# Reading an antibody interface with Peptidase S24

The target is Peptidase S24 from Azospirillum, possibly a single domain of the full protein.

Target sequence: MQWPLPVIARPCPVIQVEALVSAGFPSPAADYVEGRIDLTEVLVPHPSSTFTLRVVGHSMVRAGIHDGDFAIVDRSLVARHDDVVVAALDGELVCKRLLRRSGRVYLVAESDDPAYRPIEVTDRDSFEIWGVVTATIRMHRR

Starting antibody Fv: VH: QVQLVQSGAEVKKPGASVKVSCKASGYTFTKSFMHWVRQAPGQGLEWMGYIEPKFNVAKYNEKFKGKATMTSDTSASTAYMELSSLRSDDTAVYYCARDNQIQYSLDYWGQGTTVTVSS VL: DIVMTQSPSTLSASVGDRVTITCKASQSIKESLAWYQQKPGKAPKLLISDADDLQSGVPSRFSGSGSGTEFTLTISSLQPDDFATYFCQQYKPEPETFGQGTKLEIK

Computed backbone of the complex, before any changes:
């Protein structure tokens, strides 16, 4: 796993198209209503506590998180049930779904691969919820 | 044992500010978040937000943005909440409460700090 | 914001009674619900987290249930120490919100 890198938070205004867009055929560009959003504000509301890392492996594919994606991780957020988190476990960072059942906390993969087993979170091990994954960025053209 | 000890009661005039402290002991201060909850006289509980002490980053209920400022001092294991431009409807008991990443809920509370705003 | 609505607002009961307090969320919060007890002049005390997880040191006569939008707190046999105000709280999504409270009074 590559080490997480701090995010450099500079304004990144882009045009937001307000027409309905599906996975089909969008409207011609001349019909679009143009506005601007700041991608940094959308993705990085807490710059001083926000990091990026590259996802490695396939344990979260059912959550739409794939090998080679960039995860945006905020270390200032309270991690709650059903969040995707980065956790430090035995000196390594892992990305998993945080689940709570019967007063116990589990790190669960989102994959069809049965080799990914739930990991029970305890307060005595070399375990820490390192941060909450708030977004992932998947590059389609390289 | 986990203990949260808050600063004493405050009486203020409208337009003033107040800073409430919450000193934590019995746990690693930077491993938990600190929430602030208020309770107006005879009313229920209202969540104000929390502070993450490692990065000193607060997240606010939108209702209290501009009113409350939450900070922390990790060397003193103390969280602070400052209320500005006080009005009579800011009269309440203000609680700090710990949110452990493992338990999800506010498991330990301070004794509360009464802030009274009167002319 | 998610509105948490408790019922009843006031409940009168006798020692030994079984009581049920309900809490409704305006939209699904799955199991992200806690119950608190508050006595006059005191801070709230956590009883139950995650809808049904009884906190250490809380008597087993307290239990919680529910998922989605409807939740209950049950006290199976009231004791004198149980007369207090009870609040539910949701904690996902933000802002976190509390129910208005249920005052449990001695009959």
């Amino acid at each position: 796993m590559q080490w997480p890198l701090p995010v450099i938070a500079r304004p990144c205004p882009v045009i937001q198209v307000e027409a309905l867009v599906s996975a089909g055929f969008p409207s011609p560009a001349a019909d679009y209503v143009e506005g601007r959003i700041d991608l940094t504000e959308v993705l990085v509301p807490h710059p001083s506590s926000t990091f990026t890392l590259r996802v490695v492996g396939h344990s979260m594919v059912r959550a739409g998180i794939h090998d080679g994606d960039f995860a945006i991780v905020d270390r200032s957020l309270v991690a709650r049930h059903d969040d995707v988190v980065v956790a430090a476990l035995d000196g390594e960072l892992v990305c998993k779904r945080l689940l709570r059942r019967s007063g116990r906390v589990y790190l669960v993969a989102e994959s069809d691969d049965p080799a990914y087993r739930p990991i029970e979170v305890t307060d005595r091990d070399s375990f820490e919820i390192w941060g909450v994954v708030t977004a992932t960025i998947r590059m389609h053209r390289r | 044992q986990v203990q949260l000890v808050q600063s004493g009661a405050e009486v203020k005039k409208p337009g003033a500010s107040v800073k409430v402290s919450c000193k934590a002991s019995g746990y690693t201060f930077t491993k938990s978040f600190m929430h602030w909850v208020r309770q107006a006289p005879g009313q229920g509980l209202e969540w104000m937000g929390y502070i993450e002490p490692k990065f000193n980053v607060a997240k606010y209920n939108e209702k209290f943005k501009g009113k409350a400022t939450m900070t922390s001092d990790t060397s003193a294991s103390t969280a602070y909440m400052e209320l500005s431009s006080l009005r009579s409807d800011d009269t309440a008991v203000y609680y700090c409460a710990r949110d452990n990443q493992i338990q999800y809920s506010l498991d330990y509370w301070g004794q509360g700090t009464t802030v009274t705003v009167s002319s | 914001d998610i509105v948490m609505t408790q019922s009843p607002s006031t409940l009168s009961a006798s020692v030994g009674d079984r009581v049920t307090i309900t809490c409704k969320a305006s939209q699904s919060i799955k199991e992200s619900l806690a119950w608190y007890q508050q006595k006059p002049g005191k801070a709230p005390k956590l009883l139950i987290s995650d809808a049904d997880d009884l906190q250490s040191g809380v008597p087993s006569r307290f239990s919680g249930s529910g998922s989605g939008t409807e939740f209950t707190l049950t006290i199976s046999s009231l004791q004198p120490d149980d007369f207090a105000t009870y609040f539910c709280q949701q904690y996902k999504p933000e802002p976190e919100t509390f129910g208005q409270g249920t005052k449990l009074e001695i009959k």

The site centers on the target's R75–H81 loop and the stretch around R100, mixing hydrophobic and charged side chains. Antibody residues are marked heavy or light, and unmarked residues belong to the target. Numbering is sequential along each chain.

All structures and binding effects here come from computation, with nothing measured. Each candidate is built from and compared with the template, the best design so far.

## Heavy E52Q, D99Q and Y104M

Heavy E52 touches S76, heavy D99 forms a salt bridge with R80, and heavy Y104 lies against R80, H81 and R100. Say we make these replacements: gain, loss, or no real change in binding?

A large predicted gain, and this becomes the template. Heavy Q52 stays on S76, heavy Q99 meets V78, and heavy M104 spans V78, A79, R80 and R100. Flexible methionine may fit this loop better than tyrosine, though no replacement can be credited alone.

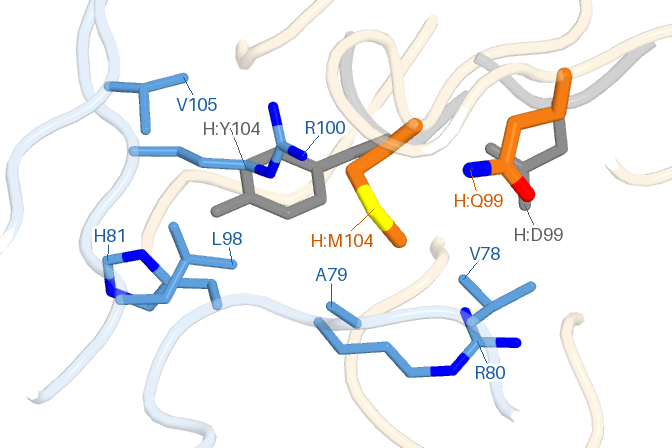
Heavy Y104M and D99Q near V78, R80 and R100, with old side chains gray, new ones orange and target residues blue. These views use one predicted model apiece and draw its polar contacts as dashes; some don't hold up in repeat predictions, and the text doesn't count them.

## Heavy Q52E and M104L, light D53Y

Heavy Q52 touches S76, heavy M104 spans V78 to R80 plus R100, and light D53 rests on S102 and G103. Should this candidate be considered a gain-of-binding variant?

No, predicted binding is about level, so the template stays. Heavy E52 and light Y53 keep the same partners, while heavy L104 retains only R100. Opposing effects could be cancelling.

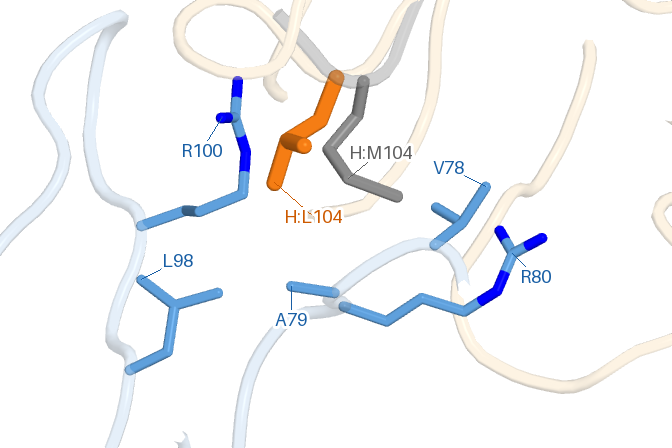
Heavy M104L beside V78, R80 and R100.

## Heavy Y50F and M104I, light E31Y

Heavy Y50 touches L77 and hydrogen-bonds to the V78 backbone, heavy M104 bridges that loop and R100, and light E31 grazes R100. How do these replacements look for binding?

Poor: predicted binding deteriorates sharply. Heavy F50 touches only V78, heavy I104 misses A79, and light Y31 meets R101. Losing the hydroxyl that bonds to V78 is one plausible cause.

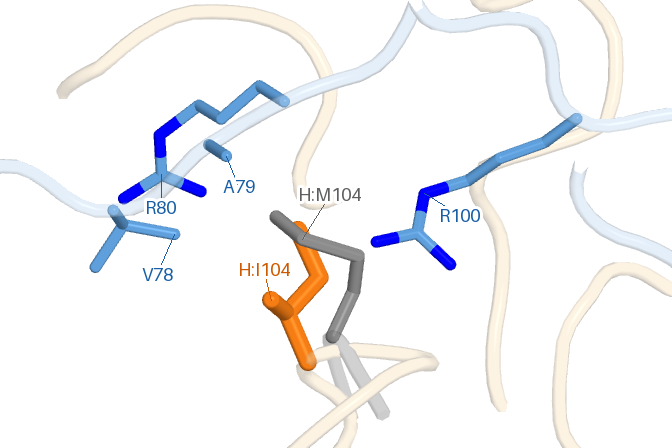
Heavy M104I among V78, A79, R80 and R100.

## Heavy V57T, light S32N and Y91V

Heavy V57 sits against H46 and S76, light S32 brushes H81, and the light Y91 backbone hydrogen-bonds to R80. Does the antibody bind better with these replacements?

No, it is predicted to bind far worse. No reliable bound arrangement emerges, so contacts cannot explain the loss.

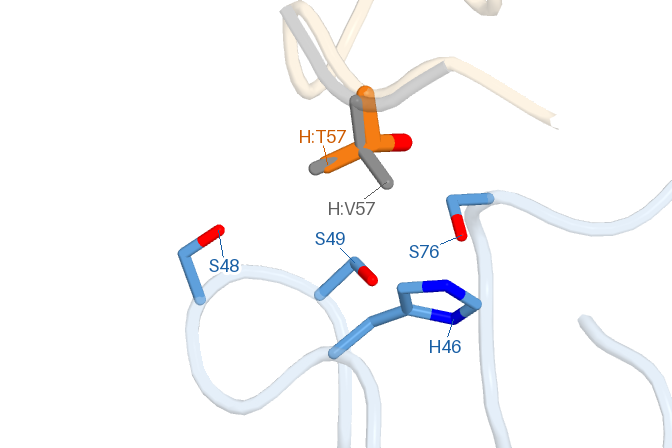
Heavy V57T overlaid on the template's pose, near H46 and S76.

## Heavy F33M, light D53S

Heavy F33 covers S76, L77 and V78, while light D53 lies along S102 and G103. Suppose we replace both: does binding rise, fall or hold?

It falls steeply in the prediction. Heavy M33 reaches the same residues, but light S53 only skims G103, and light D52 no longer rests on S102. A flat ring may cover the loop better than methionine, and serine may be too small for its place.

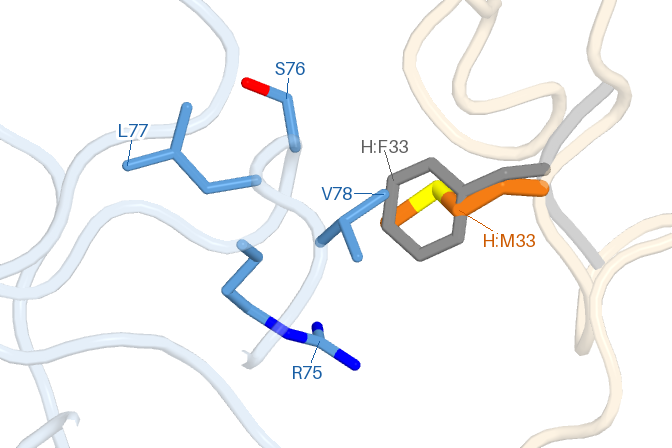
Heavy F33M against S76, L77 and V78.

## Light D50E and Y91G

Light D50 touches S102 and hydrogen-bonds to the G103 backbone, and light Y91 holds R80 through its own backbone. Should we expect this pair to gain binding?

No, it loses predicted binding. Light E50 moves to R100, while light G91 keeps the backbone bond. The longer acid probably fits G103 less well, and glycine may loosen its own loop.

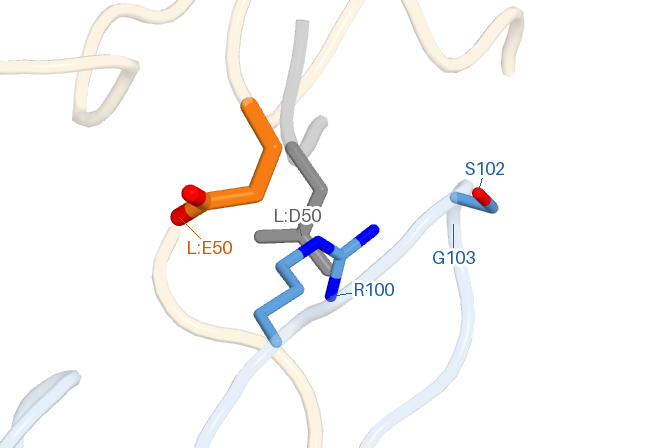
Light D50E with R100, S102 and G103.

## Heavy M104L, light S32R

Heavy M104 nestles among V78, A79, R80 and R100, whereas light S32 scarcely reaches H81. What is the outlook for this pair?

Poor, with a large predicted loss and no dependable pose. Since heavy M104L appeared in a neutral candidate, suspicion falls on light R32, a bulky positive residue near the target's arginines.

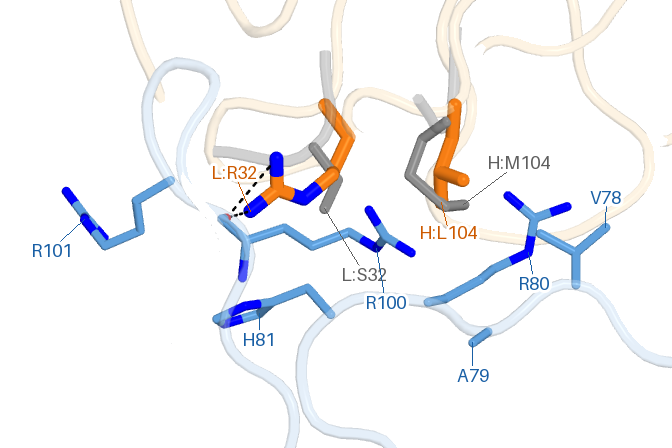
Heavy M104L and light S32R near R80, H81 and R100.

## Heavy I102L, light S32Q

Heavy I102 touches F127 and bonds to R100 through its backbone, and light S32 sits at the edge of H81. Does this candidate bind better?

Yes, it is predicted to, and it becomes the template. Heavy L102 keeps those contacts and adds D123. Light Q32 leans on H81 and hydrogen-bonds to the R100 backbone. Glutamine plausibly offers reach without arginine's charge, although leucine may also contribute.

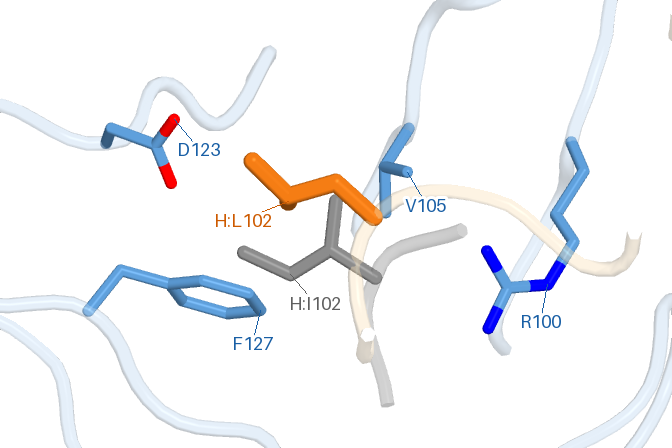
Heavy I102L beside R100, D123 and F127.

## Heavy V57K, light D50L and Y91H

Heavy V57 meets H46 and S76, light D50 bonds to the G103 backbone, and the light Y91 backbone bonds to R80. Say we replace all three: gain, loss or little change?

A large predicted loss, with the pose too uncertain to read. Leucine cannot make aspartate's side-chain hydrogen bond, and removing an acid while adding lysine may suit this arginine-rich site poorly.

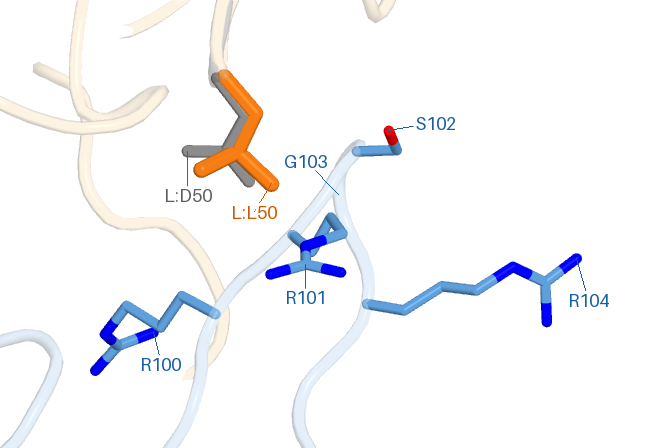
Light D50L overlaid on the template's pose, near R100, S102 and G103.

## Light K30S and D53Y

Light K30 forms a salt bridge with D82, and light D53 contacts S102 and G103. Does this count as a gain-of-binding candidate?

Yes, it gains predicted binding and becomes the template. Light S30 gives up the bridge and just brushes H81, while light Y53 lies over S102 and G103. A ring may sit well against glycine's exposed backbone, but light D53Y also appeared in a neutral candidate, so the cause remains open.

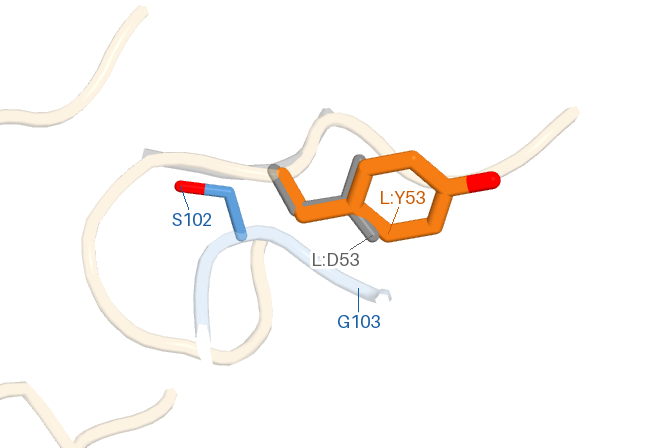
Light D53Y beside S102 and G103.

## Heavy F33I, light Q32H

Heavy F33 covers S76 through V78, and light Q32 touches H81 and bonds to the R100 backbone. How does binding look with both replaced?

Much weaker in the prediction. Heavy I33 retains only V78 and light H32 only H81. Reduced loop coverage and the missing hydrogen bond probably outweigh contacts gained elsewhere.

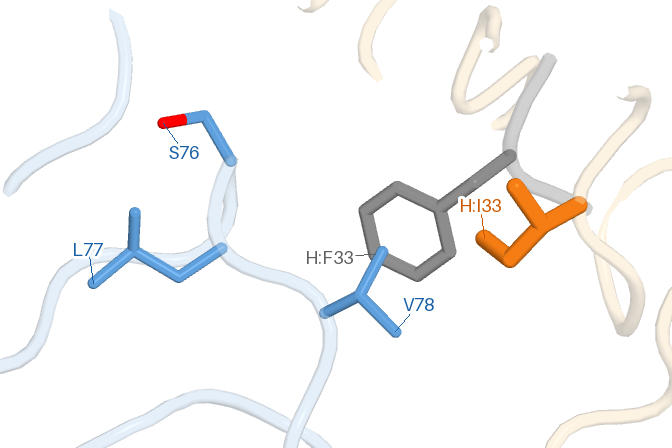
Heavy F33I with S76, L77 and V78.

## Heavy F55N, light Y53T and E96Y

Heavy F55 rests against S49, F51 and R75, light Y53 covers S102 and G103, and light E96 pairs with the charge of R80. Is binding better after these replacements?

No, modelled binding is far worse, and the pose shifts. Heavy N55 bonds to the R75 backbone, light T53 keeps only G103, and light Y96 hydrogen-bonds to R80. These bonds seem a poor exchange for aromatic packing and a salt bridge.

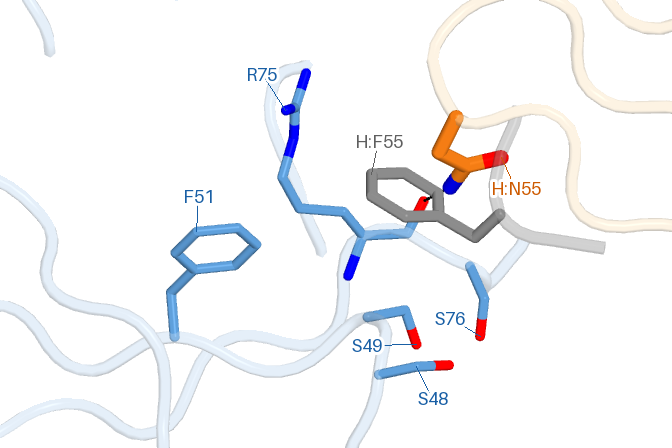
Heavy F55N near S49, F51 and R75.

## Heavy F33M and M104E

Heavy F33 lies across S76 through V78, and heavy M104 touches V78, R80 and R100. If we introduce this pair, does binding strengthen, weaken or stay put?

It is predicted to weaken. Heavy E104 forms salt bridges with R80 and R100 but leaves V78, and heavy M33 loses S76. The bridges may not repay the cost of burying a charge, or the missing ring may be responsible.

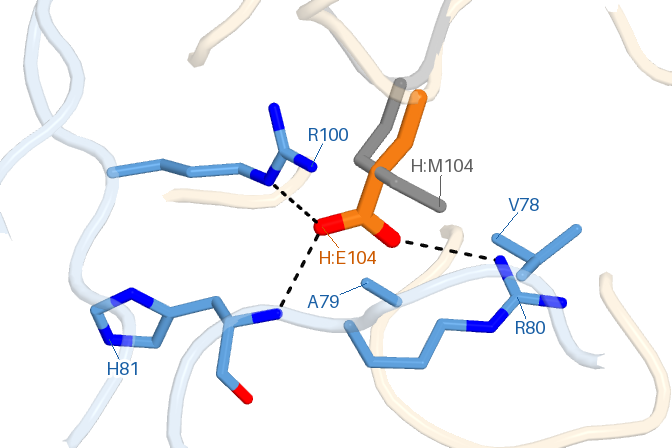
Heavy M104E among R80, H81 and R100.

## Heavy F33T and K54D, light Q32T

Heavy F33 covers S76 through V78, heavy K54 sits near the similarly charged R75, and light Q32 engages H81 and the R100 backbone. Should this candidate be expected to gain binding?

No, computed binding declines. Heavy T33 keeps only V78, heavy D54 finds no lasting partner, and light T32 loses the backbone bond. Any relief from repulsion apparently fails to offset those losses.

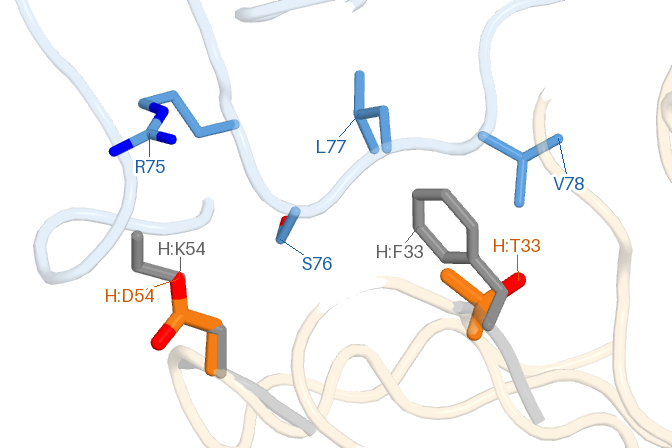
Heavy F33T and K54D along R75 through V78.

## Heavy V57S and M104V, light E31Q

Heavy V57 touches H46 and S76, heavy M104 meets V78, R80 and R100, and light E31 forms a salt bridge with R101. How does this combination look?

Unremarkable: predicted binding is about unchanged, and the template stays. Heavy S57 hydrogen-bonds to S76, heavy V104 keeps V78 and R100, and light Q31 bonds to S102. New polar contacts may balance those surrendered.

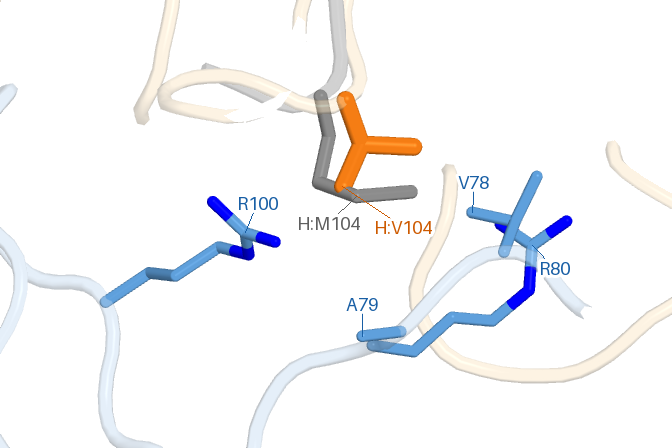
Heavy M104V near V78, R80 and R100.

## What this target wants from a binder

The best design carries heavy E52Q, D99Q, I102L and Y104M with light K30S, S32Q and D53Y, and is predicted to bind far better than the start.

Its sequence: VH: QVQLVQSGAEVKKPGASVKVSCKASGYTFTKSFMHWVRQAPGQGLEWMGYIQPKFNVAKYNEKFKGKATMTSDTSASTAYMELSSLRSDDTAVYYCARQNQLQMSLDYWGQGTTVTVSS VL: DIVMTQSPSTLSASVGDRVTITCKASQSISEQLAWYQQKPGKAPKLLISDADYLQSGVPSRFSGSGSGTEFTLTISSLQPDDFATYFCQQYKPEPETFGQGTKLEIK

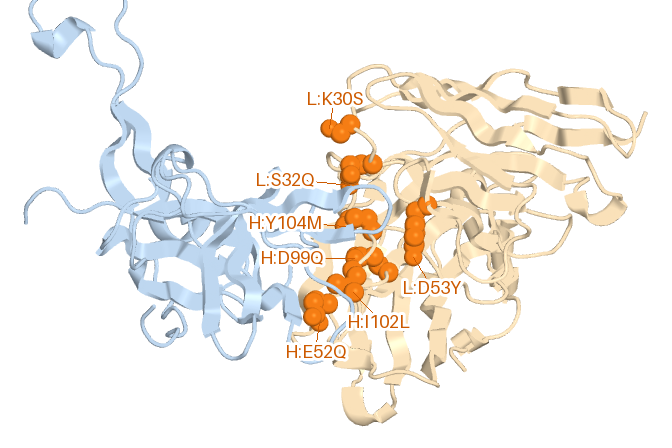
The final complex, with the target pale blue, the antibody pale orange and side chains that differ from the start as orange spheres.

Because replacements come in groups, each position's preference is an inference. Around the R75–H81 loop, the predictions favor aromatic rings at heavy 33 and 55, with tyrosine at heavy 50 bonding to the V78 backbone. Heavy 104 suits methionine, though leucine and valine appear in neutral candidates. R80 is held by light E94, light E96 and the light Y91 backbone.

Along R100 to G103, the predictions favor leucine at heavy 102, glutamine at light 32 and aspartate at light 50, with tyrosine accommodated at light 53. They disfavor removing the heavy 33 or 55 rings, replacing light Y91, breaking hydrogen bonds to the V78, R100 or G103 backbone, and adding positive charge near the target's arginines. Close fit appears to matter more than extra salt bridges.